User: The target is D-aminoacyl-tRNA deacylase from Nautilia profundicola: MKAVLQRVKHSSVSVEGKLINEINEGLNVLIGFEKDDNDEKLKKMAKKIVSLRIFGERFEKSVADIKGEILLIPNFTIPAITKKGTRPNFQNSMQPSTAKEFYDKMVKELNNYIPTKAGVFGAEMQVEITNNGPVTIILEV

The starting antibody Fv, with heavy (HC) and light (LC) chains each numbered sequentially, is: VH: QITLKESGPTLVKPTQTLTLTCTFSGFSLTNYGVGISWIRQPPGKALEWLASIYPSGSTDYNPSLKSRLTVTKDTSKNQVVLTMTNMDPVDTATYYCARTFIFYFDYWGQGTLVTVSS VL: DIQMTQSPSSLSTSVGDRVTITCRASQDVEGFLAWYQQKPGKAPKLLIYDGSRLESGVASRFSGSGSGTDFTFTISSLQPEDVATYFCQQSADFPWTFGQGTKLEIK

The two are predicted to dock like this:
């Protein structure tokens, strides 16, 4: 399971020009699910996202410490294999129906800890990200 | 002025079901990152985490005990209920409820000793 | 399950002394570690979380350090009210587990 975290002052997601969700200060999280993902890995990833200290001048605070928000965006291309050739390989990506279930579980799991808003699984989304820093972290479990 | 208090029977016979209630005040089980956990401590032994419940109603259970544990909440009453089936003398312990903040237990009830014997 | 092993199991020392207690995890717990104080007949009290963060209202003589598998809890100058058992707890993976405890006494 792979996630790309960006520290933001604001982030939003729209579908066909209609605003779906937005957050203020917090994390924009692009999440990609892999074939071997399971509920244990899902809980580990949620814990890492919530606990990662990338806020404050010395990276001493997590998104929980600042009482921030999360915008969780499903992104099946994140697990892509790119080491060979110039065409991405998606053989390690989770099947769409199962990935939707994992996405819904991740939204619920994160909402145990941090206000978490969702994108639209399977839609073409416009994601606006005002990266604050920039600060971008890739997490894997 | 955050407080938690455990209530329920102090003596249970083997095979019976234990039901404990945690009543809390000074916070709401609607706050993000705030949950209620059940932890027990057998006499003279280490603490053992049993279960946690969150504002969404999501639960986490100790895998070794999961088949015997159920945790439910009544948000309007500020109560969380632990049910543990098929009690055995090895389950004799002090049972605590605690406020869980993210991953740690920042406020604890006084605990209630539950003895399992015939 | 991640096993937490504390050392020493007990110690006896003098008021004003520096006390050091260690906690070793059987697997990498990163920084997901807390320290609790438990006085006889009382519930545990959270002292340190996230390996090194001092809980609000806790005296500054208490500190924690370490990451990964090896963690240290320190009392810089032992006070009479610090007589207790001290426990570590990991929250990196389920089930969350506690160390067996270290009993601290004053000579």
């Amino acid at each position: 399971m792979k996630a790309v975290l960006q520290r933001v002052k604001h982030s939003s997601v729209s579908v066909e020009g209609k605003l779906i969700n937005e957050i203020n200060e917090g994390l924009n999280v692009l999440i990609g699910f892999e074939k071997d993902d399971n509920d244990e890995k899902l809980k580990k990833m949620a814990k890492k996202i919530v606990s990662l200290r990338i806020f404050g001048e010395r990276f001493e605070k997590s998104v929980a410490d600042i009482k921030g928000e999360i915008l969780l965006i499903p992104n099946f291309t994140i697990p892509a294999i790119t080491k060979k050739g110039t065409r991405p390989n998606f053989q390690n990506s989770m099947q769409p129906s199962t990935a939707k279930e994992f996405y819904d579980k991740m939204v619920k799991e994160l909402n145990n800890y941090i206000p978490t808003k969702a994108g639209v699984f399977g839609a073409e989304m416009q994601v606006e990200i005002t990266n604050n820093g920039p600060v971008t972290i890739i997490l894997e479990v | 002025q955050i407080t938690l208090k455990e209530s329920g029977p102090t003596l249970v016979k083997p095979t019976q079901t234990l039901t404990l209630t945690c009543t809390f005040s000074g916070f709401s089980l609607t706050n993000y990152g705030v949950g209620i956990s059940w932890i027990r401590q057998p006499p003279g032994k280490a603490l053992e985490w049993l279960a946690s419940i969150y504002p969404s109603g999501s639960t986490d259970y100790n895998p070794s005990l999961k088949s015997r544990l159920t945790v439910t909440k009544d948000t309007s009453k500020n109560q969380v209920v632990l049910t543990m089936t098929n009690m055995d003398p090895v389950d004799t312990a002090t049972y605590y409820c605690a406020r869980t903040f993210i991953f740690y237990f920042d406020y604890w009830g006084q605990g209630t000793l539950v003895t399992v014997s015939s | 399950d991640i096993q937490m092993t504390q050392s020493p199991s007990s110690l006896s020392t003098s008021v004003g002394d520096r006390v050091t207690i260690t906690c070793r995890a059987s697997q990498d717990v990163e920084g997901f570690l807390a320290w609790y104080q438990q006085k006889p007949g009382k519930a545990p009290k959270l002292l340190i979380y996230d390996g090194s963060r001092l809980e609000s209202g806790v005296a500054s003589r208490f500190s924690g350090s370490g990451s990964g598998t090896d963690f240290t809890f320190t009392i810089s100058s032992l006070q009479p009210e610090d007589v207790a058992t001290y426990f570590c707890q990991q929250s990196a993976d389920f089930p969350w587990t506690f160390g067996q405890g270290t009993k601290l006494e004053i000579k």

All structures and binding outcomes here are computational estimates, not measurements.

Evaluate LC F32Y with LC A92D. LC Phe32 rests against target Lys47 and Ser51, while LC Ala92 grazes that lysine.

Model: Predicted affinity shows no discernible change, so the starting design remains the reference. The mutant has no reliably modelled binding mode, leaving its contacts unknown.

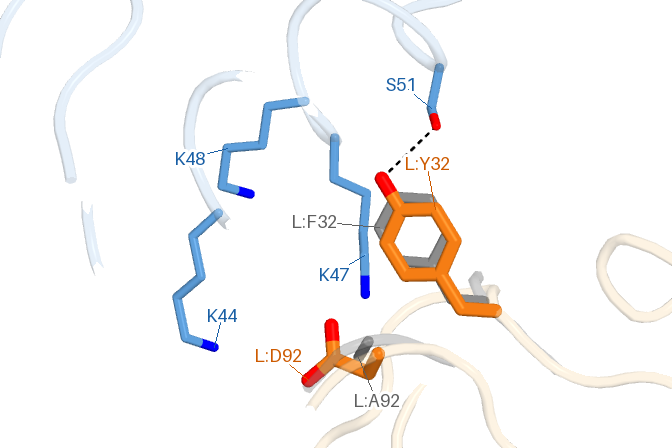
LC F32Y and A92D near target Lys44, Lys47, Lys48 and Ser51, with old side chains gray, new ones orange and target residues blue. The close-ups each come from a single predicted structure, whose polar contacts are dashed; the text goes by what most predictions agree on, which may be fewer bonds.

User: Does LC A92D with HC T30S push affinity up or down? HC Thr30 has no consistent target contact.

Model: Down, by prediction, so neither is kept. The modelled complex is too uncertain to explain why.

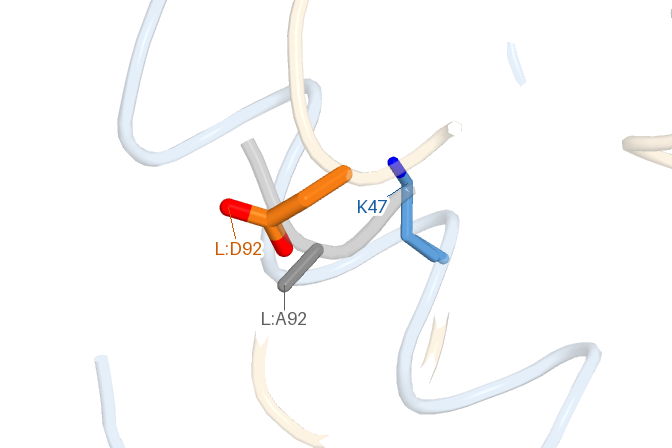
LC A92D beside target Lys47.

User: Do HC Y32L and LC R53E weaken binding? HC Tyr32 lies against target Asn111, Tyr113, Ile114 and Pro115. LC Arg53, close to target Arg53, salt-bridges target Asp65 and hydrogen-bonds to the target Glu60 backbone.

Model: Yes, predicted binding is weaker, and the reference stands. The mutant's placement is unreliable, but losing either the aromatic ring or the salt bridge could contribute.

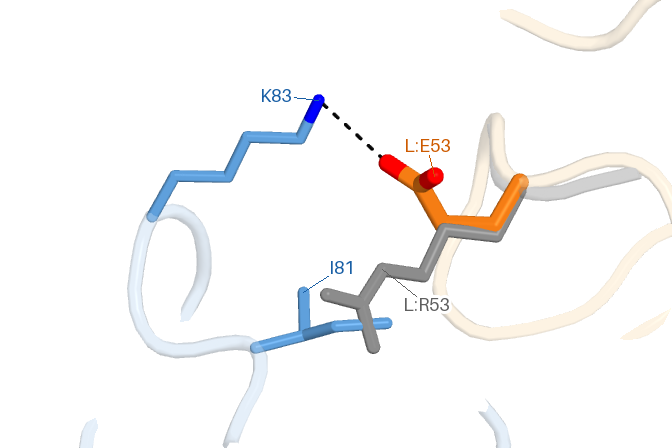
LC R53E with target Ile81 and Lys83, the old binder superimposed on the new pose.

User: Evaluate HC T30S with HC F101Y. Neither original residue steadily touches the target.

Model: Predicted affinity increases greatly, making this the reference. HC Ser30 has no lasting contact, and HC Tyr101 only brushes target Lys67. Elsewhere, HC Pro55 now packs against target Asn112, HC Ser58 hydrogen-bonds to it, and HC Asp60 loses an unfavorable approach to target Glu109. The benefit may be indirect, and neither mutation can be credited alone.

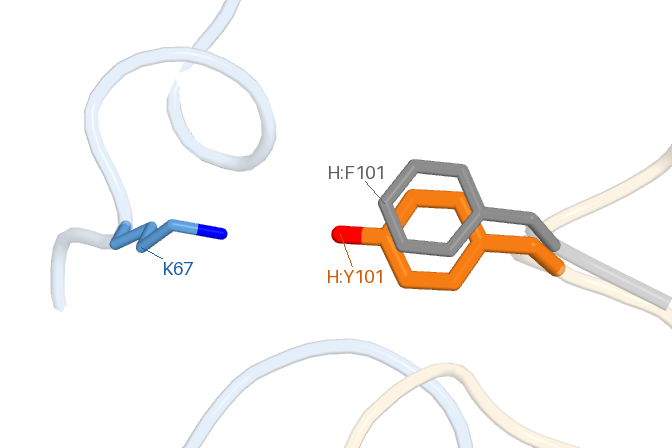
HC F101Y beside target Lys67.

User: Do LC F32Y and S91A move affinity up or down? LC Phe32 contacts target Lys47 and Ser51, and the LC Ser91 backbone hydrogen-bonds to that lysine.

Model: Neither direction, the predictions suggest, so the reference stays. LC Tyr32 adds a hydrogen bond to target Ser51, and LC Ala91 keeps the backbone bond, which needs no serine hydroxyl. Target Lys47 gains packing from LC Trp96 but loses a bond to the LC Ala92 backbone, and HC Pro55 leaves target Asn112. These changes may cancel.

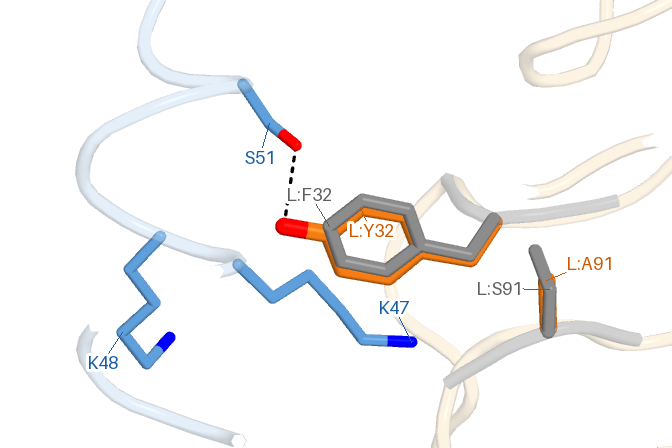
LC F32Y and S91A with target Lys47, Lys48 and Ser51.

User: Does HC P55R make a weaker binder? This CDR-H2 proline sits against target Asn112.

Model: Not weaker; it is predicted to be much stronger and becomes the reference. HC Arg55 retains the packing and hydrogen-bonds to the target Asn111 backbone. Arginine probably helps by supplying a long-reaching donor, which proline lacks.

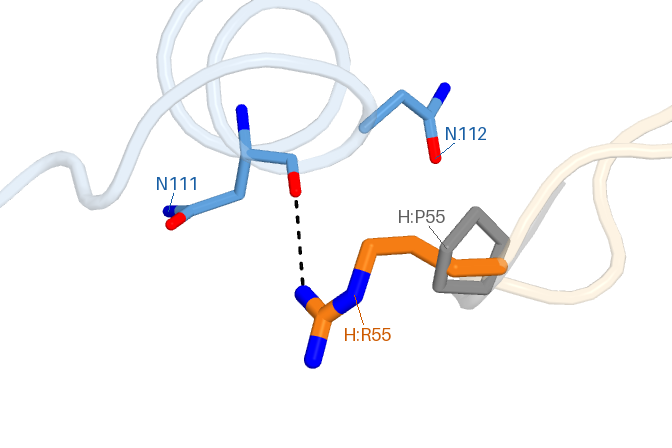
HC P55R with target Asn111 and Asn112.

User: Evaluate HC I102L with LC F32Y. HC Ile102, in CDR-H3, touches target Val50 and Tyr113; LC Phe32 touches target Lys47 and Ser51.

Model: Computed affinity increases, and both enter the reference. HC Leu102 keeps only target Tyr113, while LC Tyr32 preserves its packing and hydrogen-bonds to target Ser51. That bond accompanies no gain in the earlier pairing, so leucine may matter, though its contacts do not show why.

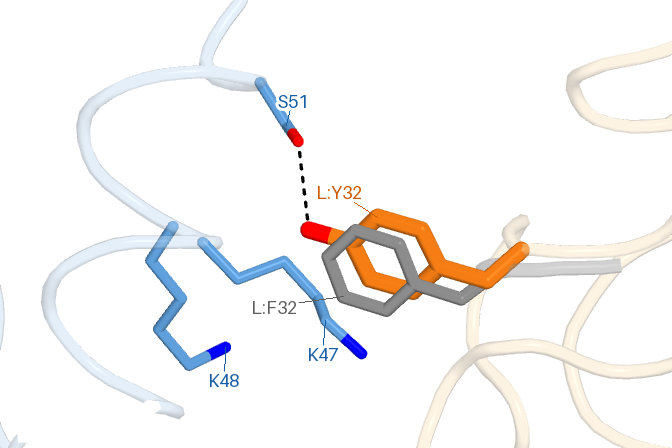
LC F32Y with target Lys47, Lys48 and Ser51.

User: Do HC Y32G and Y54L send affinity up or down? HC Tyr32 covers target Asn111 and Tyr113 through Pro115; HC Tyr54 meets target Asn112.

Model: Far down, as modelled, so both are dropped. HC Leu54 still meets target Asn112, but HC Gly32 only skims target Asn112 and Tyr113, and HC Ser58 loses its hydrogen bond. New contacts with target Lys43 apparently cannot replace the broad aromatic packing.

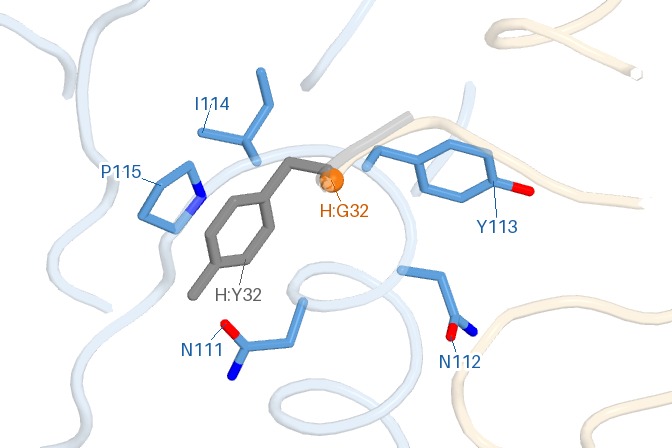
HC Y32G with target Asn111 through Pro115.

User: Do HC Y54Q and R55N weaken binding? Both original residues pack against target Asn112, and HC Arg55 bonds to the target Asn111 backbone.

Model: Yes, weaker binding is predicted, and the reference holds. HC Gln54 hydrogen-bonds to target Asn112 and Tyr113, and HC Asn55 to the target Asn112 backbone. However, the arginine's bond disappears, along with bonds from HC Gly33, Ser56 and Ser58. The new polar groups seem to disrupt a better network.

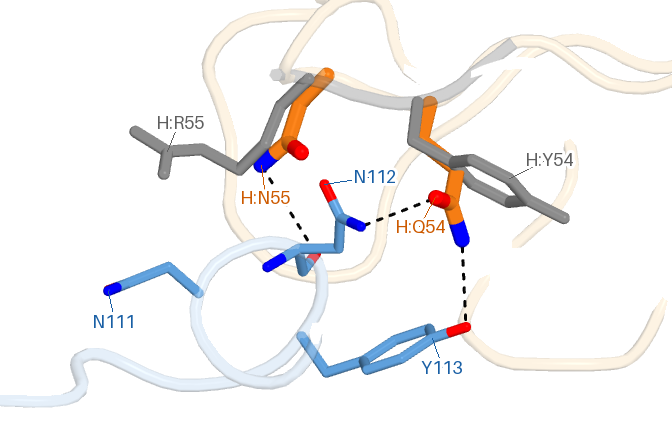
HC Y54Q and R55N with target Asn111, Asn112 and Tyr113.

User: Evaluate LC S91A with LC A92D. Both positions hydrogen-bond to target Lys47 through their backbones.

Model: No discernible effect on affinity is predicted, so neither is adopted. Both backbone bonds survive. LC Asp92 gains a salt bridge to target Lys44, perhaps offset by LC Tyr32 losing its bond to target Ser51.

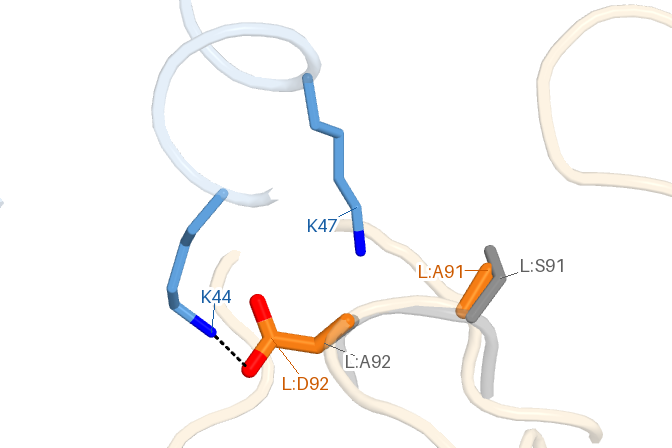
LC S91A and A92D with target Lys44 and Lys47.

User: Is affinity up or down with HC Y32S and LC S91A? The tyrosine covers the target patch around Ile114, and the serine's backbone bonds to target Lys47.

Model: Down, computationally, leaving the reference unchanged. LC Ala91 keeps its bond, but HC Ser32 makes only glancing contacts. Although HC Tyr54 and Arg55 gain packing against target Tyr113, two backbone bonds to target Asn112 and the salt bridge to target Lys43 vanish. The missing ring is the likelier cause, since other LC S91A mutants are neutral.

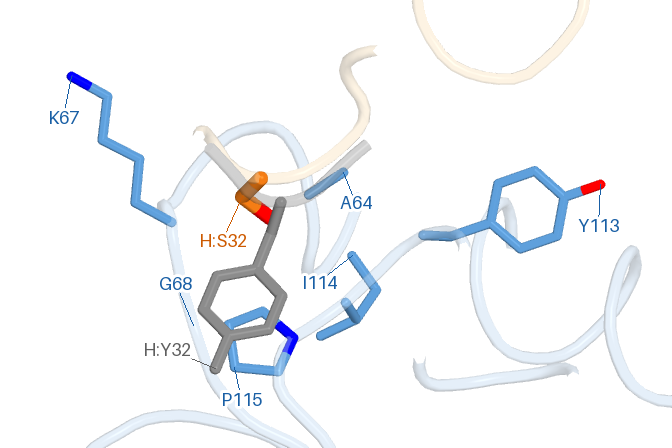
HC Y32S with target Ala64, Lys67, Gly68 and Tyr113 through Pro115, the old binder superimposed on the new pose.

User: Do HC Y32P and LC G31D weaken binding? HC Tyr32 covers that same patch; LC Gly31 has no steady partner.

Model: Yes, binding is expected to weaken, so neither carries forward. HC Pro32 reaches only target Pro115, LC Asp31 finds no stable contact, and LC Arg53 loses its bond to target Glu60. Reduced packing is again a plausible cause.

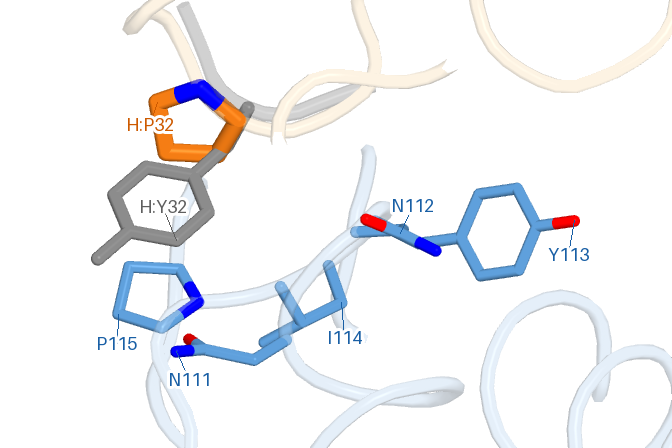
HC Y32P with target Asn111 through Pro115.

User: Evaluate the reversion LC Y32F. The tyrosine leans on target Lys47 and Ser51, hydrogen-bonding to the latter.

Model: Predicted affinity is about the same, and the reference keeps tyrosine. LC Phe32 packs equivalently without the bond, suggesting that the hydroxyl is dispensable and HC I102L contributes more to their joint gain.

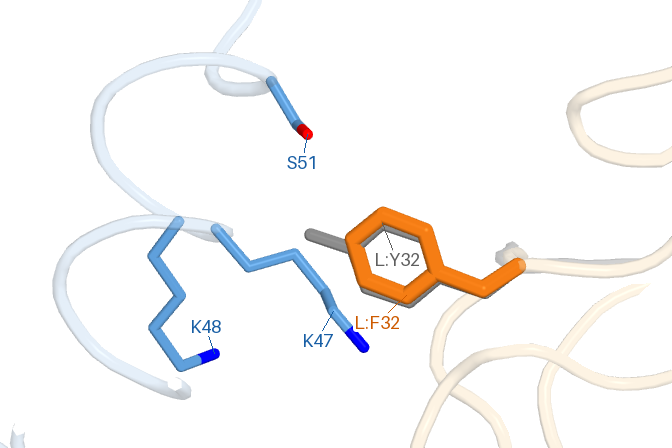
LC Y32F with target Lys47, Lys48 and Ser51.

User: Do HC V34I and D60E push affinity up or down? HC Val34 grazes target Asn112, and HC Asp60 salt-bridges target Lys43.

Model: Neither way, it seems from the predictions, so the reference stays. HC Ile34 remains peripheral, while HC Glu60 keeps the salt bridge and adds packing against that lysine. Retaining the charge probably makes the extra length tolerable.

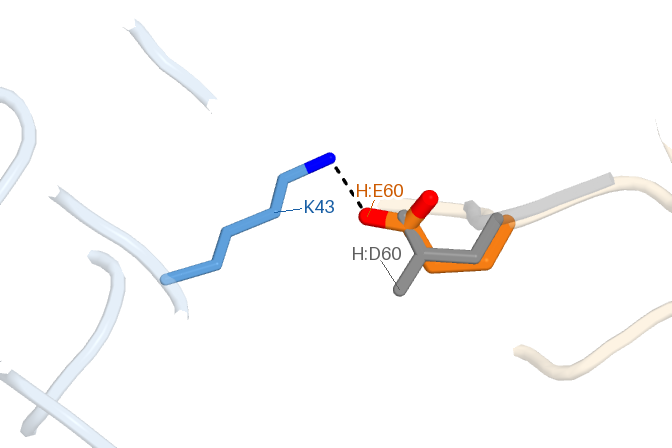
HC D60E beside target Lys43.

User: Do HC Y32V and D60W make a weaker binder? They replace the ring over target Asn111 and Tyr113 through Pro115, and the acid paired with target Lys43.

Model: Yes, far weaker by prediction, and both are discarded. HC Val32 contacts only target Pro115. HC Trp60 lies against target Lys43 and Tyr113 but cannot form the salt bridge, and HC Ser58 loses its bond to target Asn112. Either mutation could be responsible.

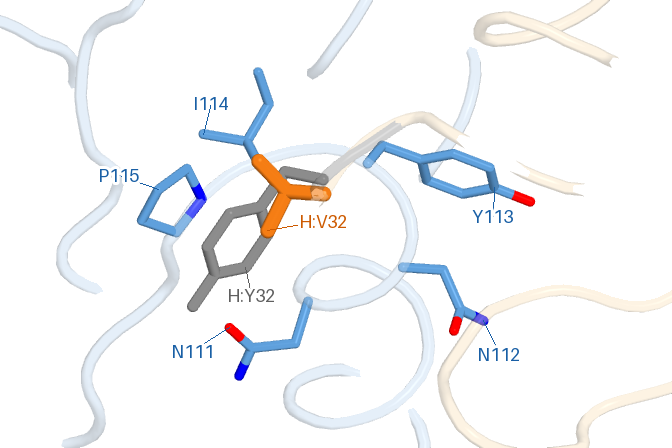
HC Y32V with target Asn111 through Pro115.

User: Which design is best overall?

Model: The reference carrying HC T30S, P55R, F101Y and I102L plus LC F32Y, predicted to bind far better than the start, with a confidently modelled interface: VH: QITLKESGPTLVKPTQTLTLTCTFSGFSLSNYGVGISWIRQPPGKALEWLASIYRSGSTDYNPSLKSRLTVTKDTSKNQVVLTMTNMDPVDTATYYCARTYLFYFDYWGQGTLVTVSS VL: DIQMTQSPSSLSTSVGDRVTITCRASQDVEGYLAWYQQKPGKAPKLLIYDGSRLESGVASRFSGSGSGTDFTFTISSLQPEDVATYFCQQSADFPWTFGQGTKLEIK

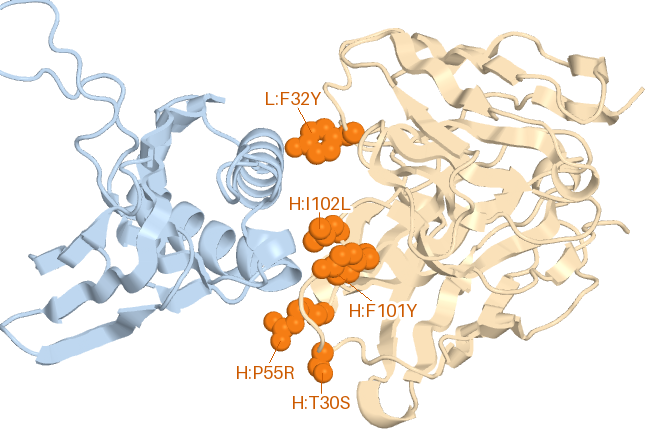
The final complex, with the target pale blue, the binder pale orange and side chains differing from the start as orange spheres.

User: What does this target want from a binder?

Model: The predictions favor close engagement of target Asn111 through Pro115: a broad aromatic ring at HC 32, arginine at HC 55, and hydrogen bonds from HC Gly33, Ser56 and Ser58. Hydrophobic HC Leu102 and Phe103 cover target Tyr113. Either acid at HC 60 suits target Lys43, and either phenylalanine or tyrosine at LC 32 suits target Lys47 and Ser51. LC Glu30, Asp50 and Arg53 supply complementary charges, while LC 91 and 92 act mainly through their backbones.

They disfavor shrinking HC Tyr32, putting amides at HC 54 and 55 together, and possibly removing the salt bridges at HC 60 or LC 53, though all these warnings come from paired mutations. An extra hydrogen bond or salt bridge does not by itself ensure higher predicted affinity.